The starting design is a 116-residue nanobody that lies across a loop-rich patch of hydroxyacylglutathione hydrolase GloC, from an unclassified Lentisphaerota bacterium. Every structure and binding effect described here is computed, not measured. Numbering is sequential along each chain rather than by an antibody scheme.

Target: MENFRVIPVGMLAVNCYLVLDEAAERLFVVDPGDDADLIVAAAREMPHREAVILLTHAHVDHIGAVPEVARALKVKTVWLAPGDVPMYGSPSNNLLPYLAAVAGLPPTVSEWPWRDPELLSTPGHSRGGSCFYFRSRKILLSGDTLFAGSVGRTDFPGGDFALLEQGIREKILTLPDEVKVYPGHGPATTVGAERRNNPYLV

Starting design: QVQLVESGGGLVQPRGSLRLSCAASGFTFSIENPSWYRQAPGKEREMVSTIRTGDGKINYSDSVKGRFTISRDNAKNTVYLHMNSLKPEDTAVYYCNAHVGLAYPWGQGTQVTVSS

Modelled complex:
């Protein structure tokens, strides 16, 4: 039984993550950006009683399959940080001509009841940018906060490089070196590698 | 899916030169904040050079300063790495990455081999 899956989805190759908490029989679906059929098929291979959608942020490429995935997996909880709620349902949340704003988005909640993962608030790529730290697994889902060799761009609305850098240093680079960082785009890395080698942080 | 495509690698003699190119495939967005990395067998991927698009700040690793030059051609939406005075220790797969729209793609890499 596999309890962690990465599914690159859509034109922009967003990494959708499936993380099964076996003890709670809870499947976390992180950033279902596109290709709902692939996400749902993978989720059904991971036995669970409950599916929860967690959004690292609300840019259009990370939320495009939320309506279909939520319907198919009977998701009752879609989590999003308050700072990104205005963007989530906005008609201007698009990347035309490639991605239209998403229709039919379910409502979100902003309360965080889970002890694992731990919520790390890391604004600056967007107002509500967040990372999800699965301490027991030594895994950080960093969304578009921290990438292998880079950080999130900060020139979109709500962007702030100084704030992003501060959050990375205070909340991510203080984690153990061996923590695996699984970003919203591109390959995995580690906290240690990025502390040593990331040109935006050294 | 969005892709960056590197080209220009090959076999070259010591003290020779190569120019690597990196272009986006499938999109018309500008390549922003481009970087070149390299990875030799058994080693971590290391930064070679970066351009920060907003202010044009360029960084080089110490191992390539004075020998390599990163540049961009905005009209062609292409990033280059001009490599001069090549040494056997420059042998590696060279990767580009950059922001393209909302994405942060990496290329598949291009092999540079400097003969001894």

The binder's CDR3 reaches in with Leu102, which sits among target Leu12, His59, Asp61, Leu95 and Phe156 and hydrogen-bonds through its backbone to target His185. In CDR1, Phe27, Thr28 and Phe29 gather around target Tyr98. The binder's N-terminus runs along target Met11, while its Met47 and Thr50 rest against target Pro199. Each variant is built on the running best and compared with it, and swaps carry forward only where stated.

Adding p.Glu32Arg + p.Tyr104Asn to the binder should make binding tighter. Binder Glu32 only grazes target Arg153, whereas the arginine forms a salt bridge with target Asp155, despite the like charge of Arg153 nearby. The smaller Asn104 keeps tyrosine's contact with target Phe147 and gives up target Ser150, which now hydrogen-bonds to binder His99. Either swap could be responsible, and both carry forward.

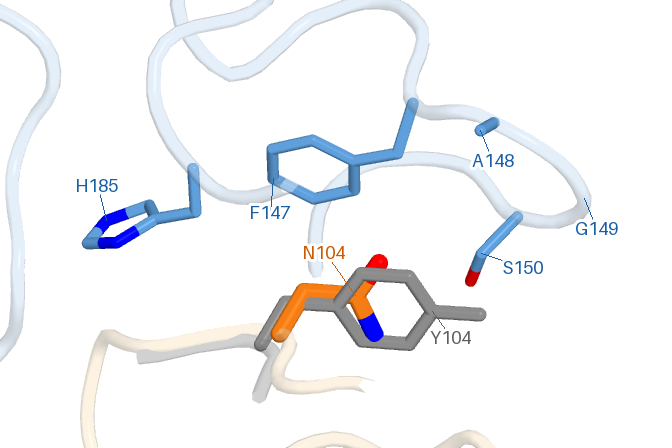
Close-up of p.Tyr104Asn near target Phe147 and Ser150, with the old side chain gray, the new one orange and target residues blue. These views use one predicted model apiece and draw its polar contacts as dashes; only those that persist from model to model count as bonds in the text.

Binding-wise, the p.Phe27Leu + p.Arg32Asp + p.Gly54Glu + p.His99Tyr variant is predicted to be improved. Binder Asp32 trades the salt bridge with target Asp155 for one with Arg153, plausibly easing repulsion. Binder Tyr99 keeps the hydrogen bond to the target's Val151 backbone, loses the one to Ser150 and adds contact with Gly152. Binder Leu27 keeps the same partners, and position 54 in CDR2 has no lasting contact before or after. All four swaps carry forward.

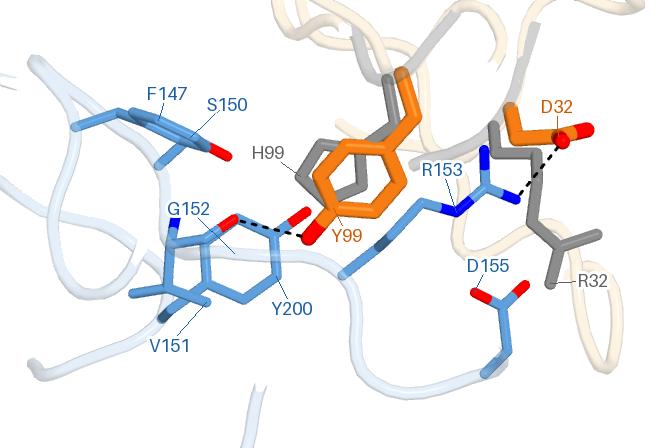
Close-up of p.His99Tyr and p.Arg32Asp with target Val151, Arg153 and Asp155.

Swapping in p.Thr28Asn + p.Phe29Trp + p.Leu102Trp + p.Ala103His is expected to leave a much weaker binder. The variant cannot be placed reliably, so its contacts are unknown. Three swaps add bulk where the binder already meets target Leu12, Leu95 or Tyr98, making crowding a reasonable guess.

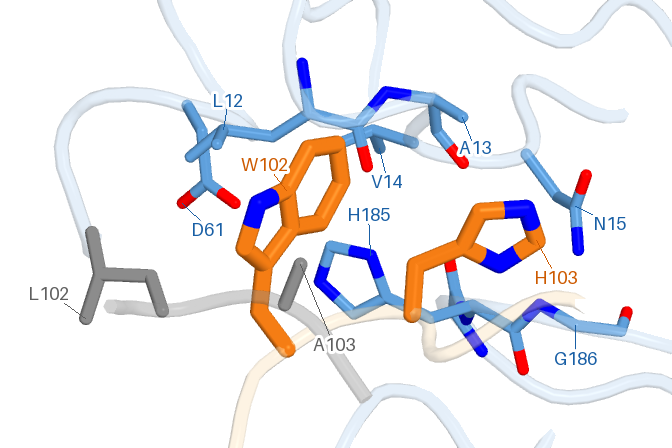
Close-up of p.Leu102Trp and p.Ala103His, overlaid on the earlier design's pose, near target Leu12, Asp61 and His185.

The binder with p.Asp32Ser + p.Gly101Pro + p.Ala103Pro + p.Asn104Ser is a far weaker predicted hit than the running best. Its position on the target is uncertain. Binder Asp32 and the Gly101 backbone both hold target Arg153 in the running best. Serine has no charge to offer, and prolines flanking binder Leu102 restrict the backbone and remove hydrogen-bond donors, which may distort CDR3.

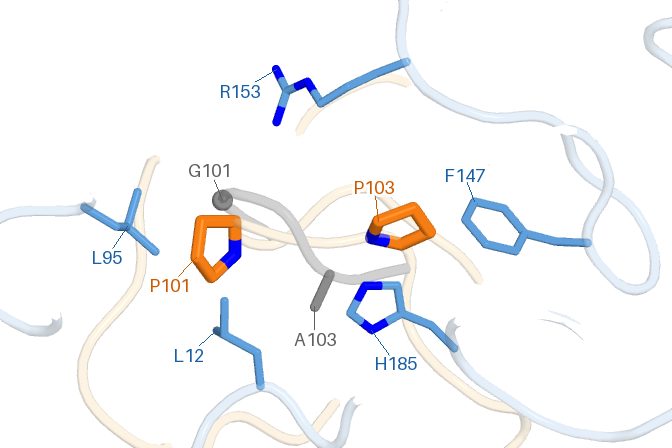
Close-up of p.Ala103Pro and p.Gly101Pro, overlaid on the earlier design's pose, near target Leu12, Arg153 and His185.

What p.Thr28Ala + p.Asn104Leu produces is much weaker predicted binding. Binder Thr28 hydrogen-bonds to target Tyr98 through both backbone and side chain, while alanine only brushes it. Binder Leu104 still meets target Phe147, and binder Asn33 loses a hydrogen bond to target Tyr200. The loosened hold on Tyr98 is a likely contributor, though neither swap is isolated.

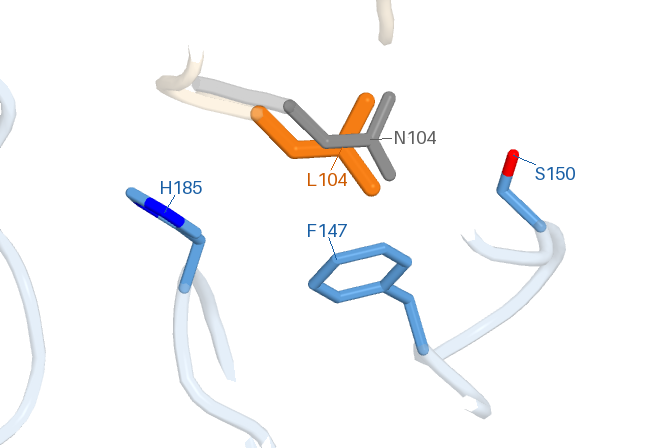
Close-up of p.Asn104Leu beside target Phe147, Ser150 and His185.

With p.Asn33Gly + p.Leu102Asp, the interface is likely worse than that of the running best. Binder Gly33 gives up the hydrogen bond to target Tyr200. Binder Asp102 hydrogen-bonds to target His62 and His185, but loses most of leucine's nonpolar contacts and puts a negative charge near target Asp61 and Asp144, probably a poor trade. Binder residues 27 and 28 also let go of target Tyr98.

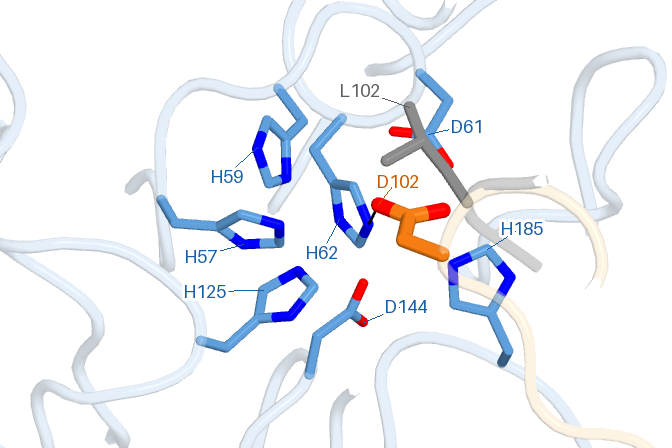
Close-up of p.Leu102Asp among target Asp61, His62, Asp144 and His185.

Adding p.Tyr99Leu + p.Leu102Val should weaken binding sharply. Binder Leu99 touches target Phe147 and Arg153, but its side chain cannot hydrogen-bond, and the link to the target's Val151 backbone disappears. Binder Val102 keeps target Leu12, Leu95 and Phe156 while losing His59, Asp61 and His185, suggesting it is too short for the pocket. Again binder residues 27 and 28 release target Tyr98.

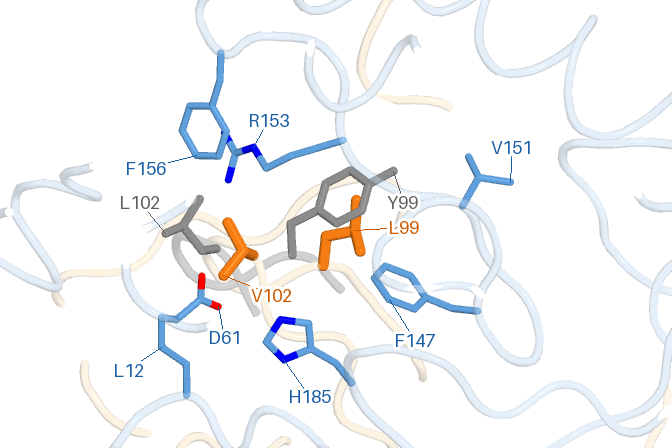
Close-up of p.Leu102Val and p.Tyr99Leu with target Leu12, Asp61, Val151 and His185.

For p.Leu27Phe + p.Thr28Asn + p.Tyr99Asn, binding is predicted to improve. Binder Asn99 keeps the hydrogen bond to the target's Val151 backbone with a much smaller side chain. Binder Asn28 retains only the backbone bond to target Tyr98, and the restored Phe27 touches target Met11 and Tyr98 but not Leu12. Binder Ser30 gains a hydrogen bond to target Arg153, while binder Asp32 and Glu44 lose their salt bridges. These mixed changes do not clearly explain the gain. All three swaps carry forward.

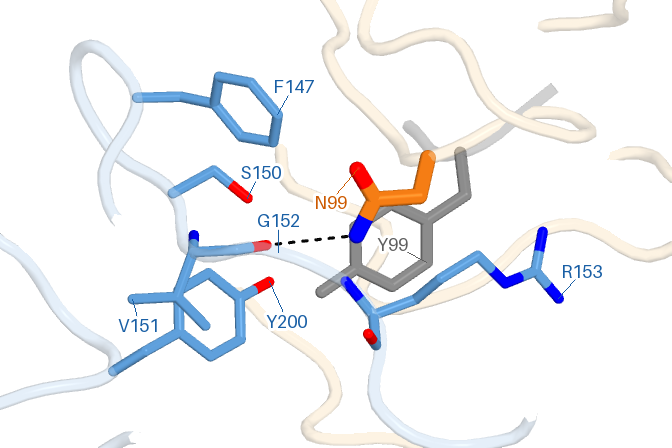
Close-up of p.Tyr99Asn beside target Val151, Gly152 and Arg153.

Swapping in p.Thr50Phe + p.Asn99Leu + p.Leu102Arg should leave a far weaker binder. Binder Arg102 forms a salt bridge with target Asp61 but loses Leu12 and Leu95. Binder Leu99 again forfeits the bond to target Val151, and Phe50 keeps target Pro199 but loses Tyr200. Matching the pocket's charge apparently cannot offset these losses.

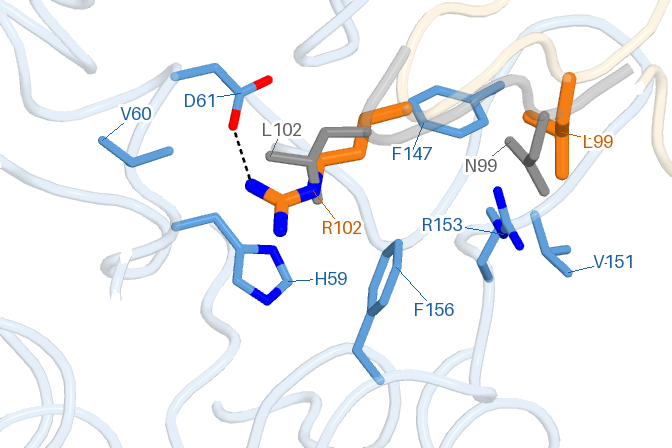
Close-up of p.Leu102Arg and p.Asn99Leu with target Asp61, Val151 and Phe156.

The binder with p.Phe27Ser + p.Asn104Asp is predicted to be a much weaker hit. Binder Ser27 loses target Met11 and hardly reaches Tyr98, and binder Gln1 slips off target Gly10 and Met11. Binder Asp104 still touches target Phe147. Removing a large nonpolar side chain probably loosens this edge, although the new charge may also cost something.

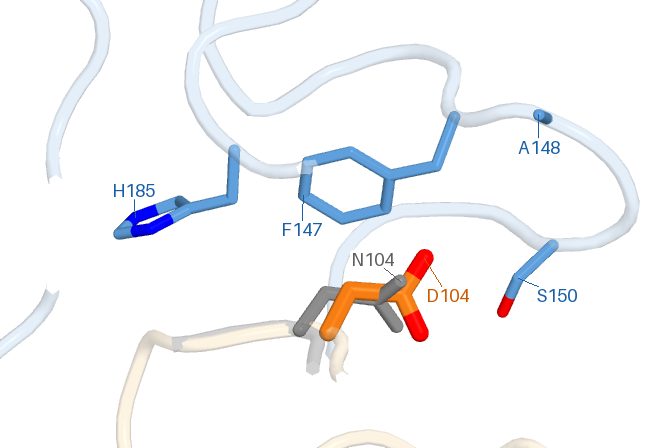
Close-up of p.Asn104Asp near target Phe147 and Ser150.

The result of p.Phe27Leu + p.Asp32Tyr + p.Ser35Asp + p.Leu102Tyr is much weaker predicted binding. No trustworthy placement emerges. Tyrosine may overfill the pocket that binder Leu102 occupies, but the variant also adds bulk beside target Arg153 and a charge at binder position 35, at the fringe of target Tyr200.

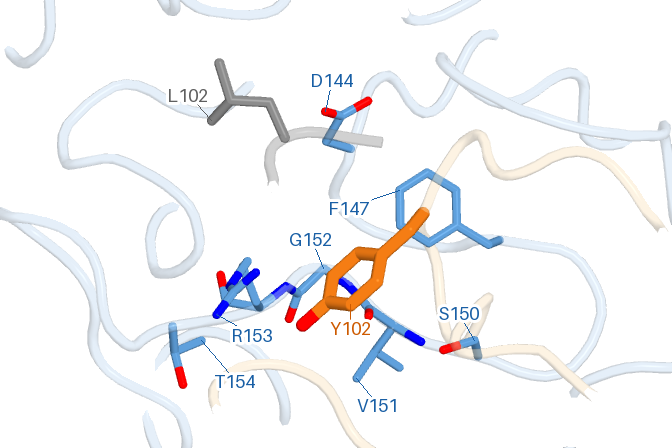
Close-up of p.Leu102Tyr, overlaid on the earlier design's pose, near target Asp144, Phe147 and Arg153.

The interface made by p.Phe29Leu + p.Asp32Leu is likely far worse than that of the running best. Its geometry is unresolved. The swaps remove the binder's aromatic ring against target Leu95 and Tyr98 and put a nonpolar group beside the charged target residues Arg153 and Asp155. Either could be costly.

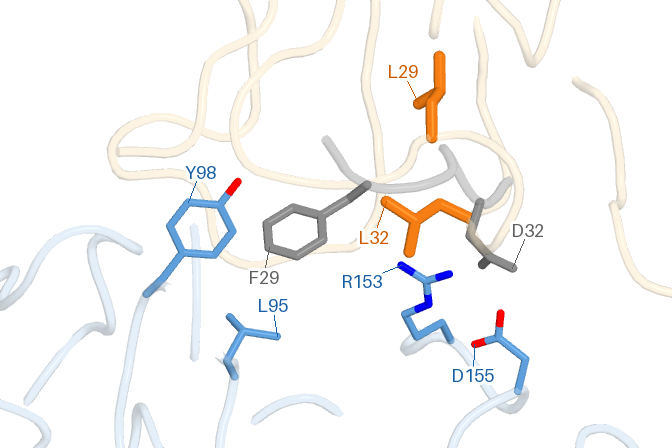
Close-up of p.Phe29Leu and p.Asp32Leu, overlaid on the earlier design's pose, with target Leu95, Tyr98 and Arg153.

Adding p.Phe27Leu + p.Ser30Asn + p.Glu54Asp should make binding much weaker. Where the variant sits is unclear. In the running best, binder Ser30 hydrogen-bonds to target Arg153 and binder Glu54 lies against target Phe161. The swaps are conservative and Leu27 appears in an earlier running best, so the contacts do not explain so large a drop.

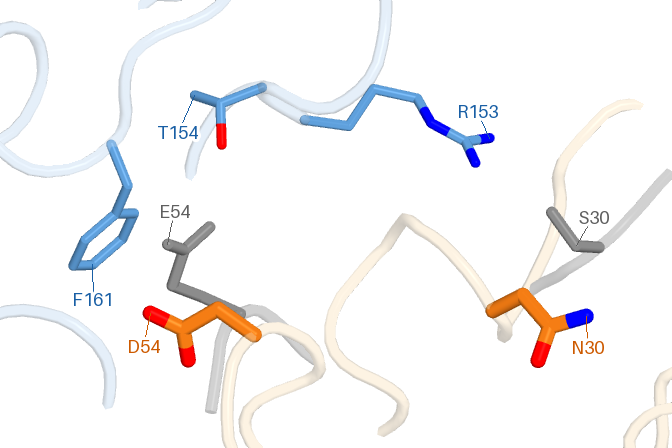
Close-up of p.Glu54Asp and p.Ser30Asn, overlaid on the earlier design's pose, near target Arg153 and Phe161.

In predicted binding, the p.Asn28Trp + p.Phe29Ile + p.Ile51Leu variant is impaired. Binder Trp28 loses the backbone hydrogen bond to target Tyr98, and Ile29 keeps target Leu95 but leaves Tyr98. Binder Leu51 loses a backbone bond to target Tyr200. Weakening the hold on both tyrosines plausibly accounts for the decline.

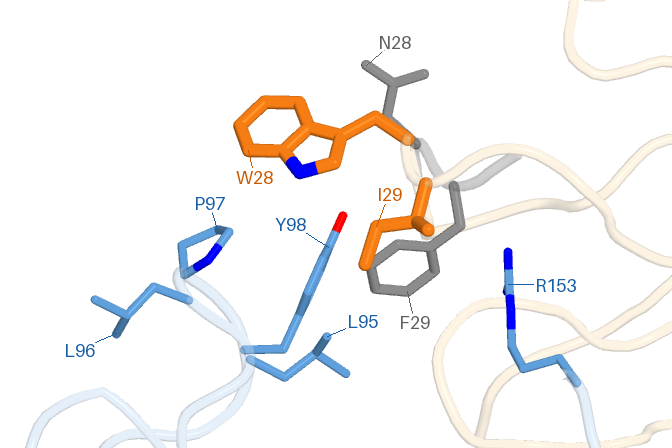
Close-up of p.Phe29Ile and p.Asn28Trp beside target Leu95 and Tyr98.

Swapping in p.Gly101Leu + p.Leu102Val + p.Ala103Tyr + p.Asn104Gln is expected to leave a far weaker binder. The contacts of CDR3 rearrange. Binder Leu101 trades its backbone bond to target Arg153 for contact with Leu12 and Leu95, and binder Val102 retains only target Leu12 and His185. Binder Tyr103 spreads toward target Phe147 and Pro187, while Gln104 and Gln1 disengage. The added surface seems a poor substitute for a filled pocket.

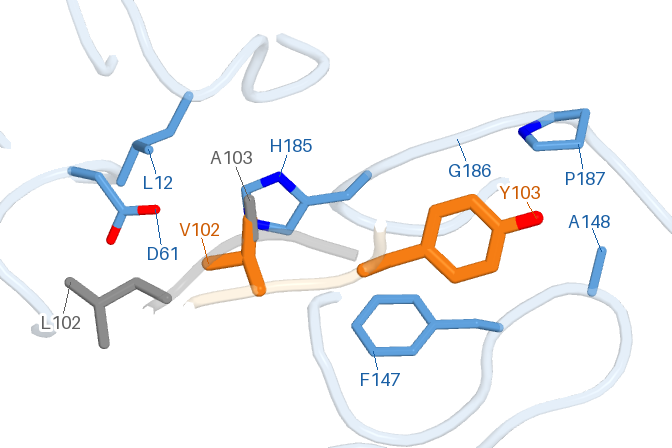
Close-up of p.Leu102Val and p.Ala103Tyr with target Leu12, Phe147, His185 and Pro187.

The binder with p.Phe27Leu + p.Ser35Glu is a far weaker predicted hit. It has no dependable pose. Binder Ser35 only skims target Tyr200, and a longer, charged side chain may fit badly there. Leu27 is tolerated in an earlier background, but may not be in this one.

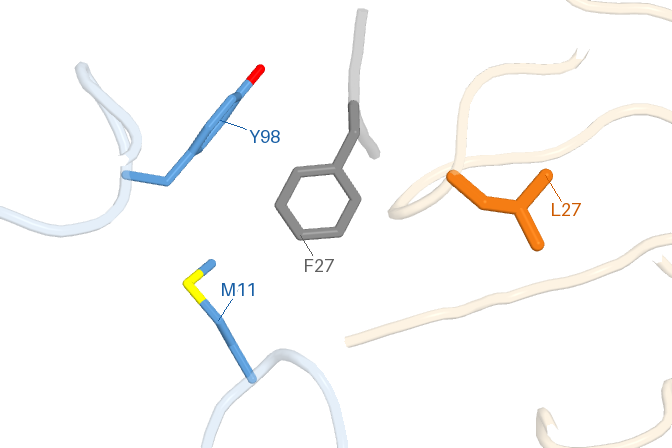
Close-up of p.Phe27Leu, overlaid on the earlier design's pose, with target Met11 and Tyr98.

What p.Phe27Ile + p.Asp32Glu + p.Ser35Glu + p.Gly101Lys yields is much weaker predicted binding. The placement is too doubtful to read contacts from. Lysine adds bulk and positive charge where binder Gly101 bonds to target Arg153, and binder position 35 is again acidic. Both are suspects, but neither is isolated.

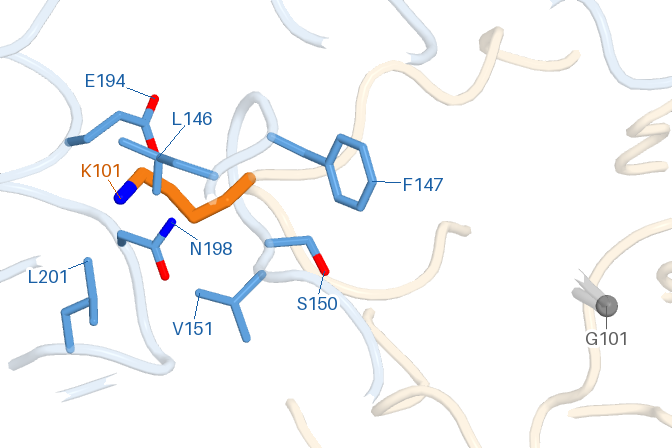
Close-up of p.Gly101Lys, overlaid on the earlier design's pose, near target Phe147, Val151 and Glu194.

With p.Gly26Ser + p.Asn28Gln + p.Arg52Lys, the interface is likely about equal to that of the running best. Binder position 26 stays clear of the target, Gln28 keeps the backbone bond to target Tyr98, and Lys52 meets target Phe161 and Tyr200 as arginine does. Binder Leu102 loses target Leu12, with little apparent cost. These swaps are not carried forward.

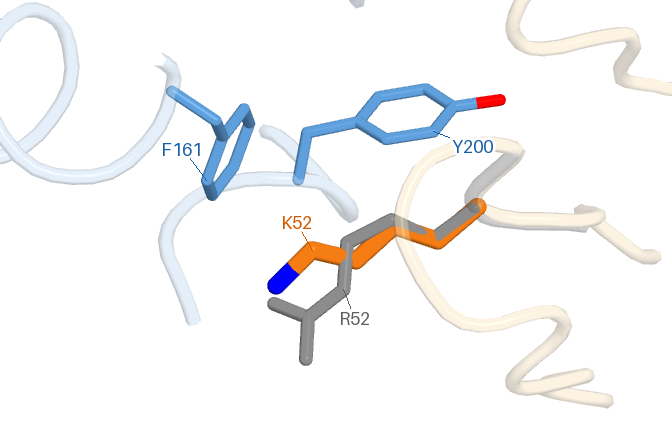
Close-up of p.Arg52Lys against target Phe161 and Tyr200.

The best design overall differs from the start by p.Thr28Asn + p.Glu32Asp + p.Gly54Glu + p.His99Asn + p.Tyr104Asn. It is predicted to bind far better, and its interface is modelled with confidence.

Final design: QVQLVESGGGLVQPRGSLRLSCAASGFNFSIDNPSWYRQAPGKEREMVSTIRTEDGKINYSDSVKGRFTISRDNAKNTVYLHMNSLKPEDTAVYYCNANVGLANPWGQGTQVTVSS

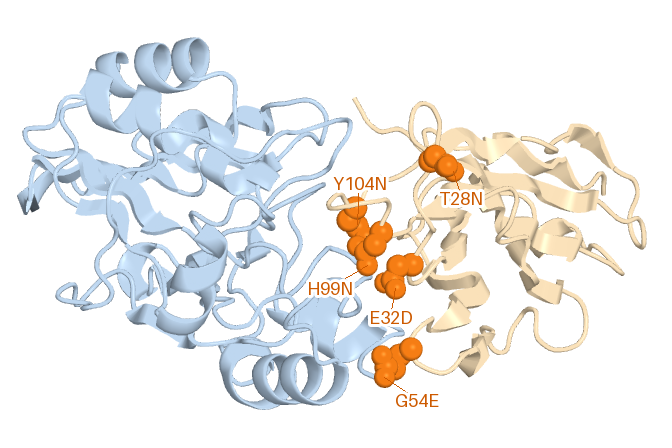
The final complex, with the target pale blue, the binder pale orange and side chains that differ from the start as orange spheres.

The predictions favor leucine at binder position 102, in the pocket formed by target Leu12, His59, Asp61, Leu95 and Phe156, with small Gly101 and Ala103 on either side. Every variant with a shorter, aromatic or charged replacement fares worse, though always alongside other swaps. Binder position 99 suits a side chain that can hydrogen-bond to the target's Val151 backbone, as histidine, tyrosine and asparagine do and leucine cannot. At binder position 104, asparagine suffices against target Phe147.

In CDR1, the predictions favor a large nonpolar residue at 27, phenylalanine at 29 and a residue at 28 that preserves the backbone bond to target Tyr98, such as threonine, asparagine or glutamine. Binder Ser30 and Asp32 suit the polar surface around target Arg153, although a salt bridge there appears dispensable. Binder residues 33, 34 and 51 hold target Tyr200 through their backbones, and position 52 accepts arginine or lysine. The features to avoid, as far as these combined swaps show, are proline or extra bulk around binder Leu102, an acid at binder position 35, and changes that pull CDR1 away from target Tyr98.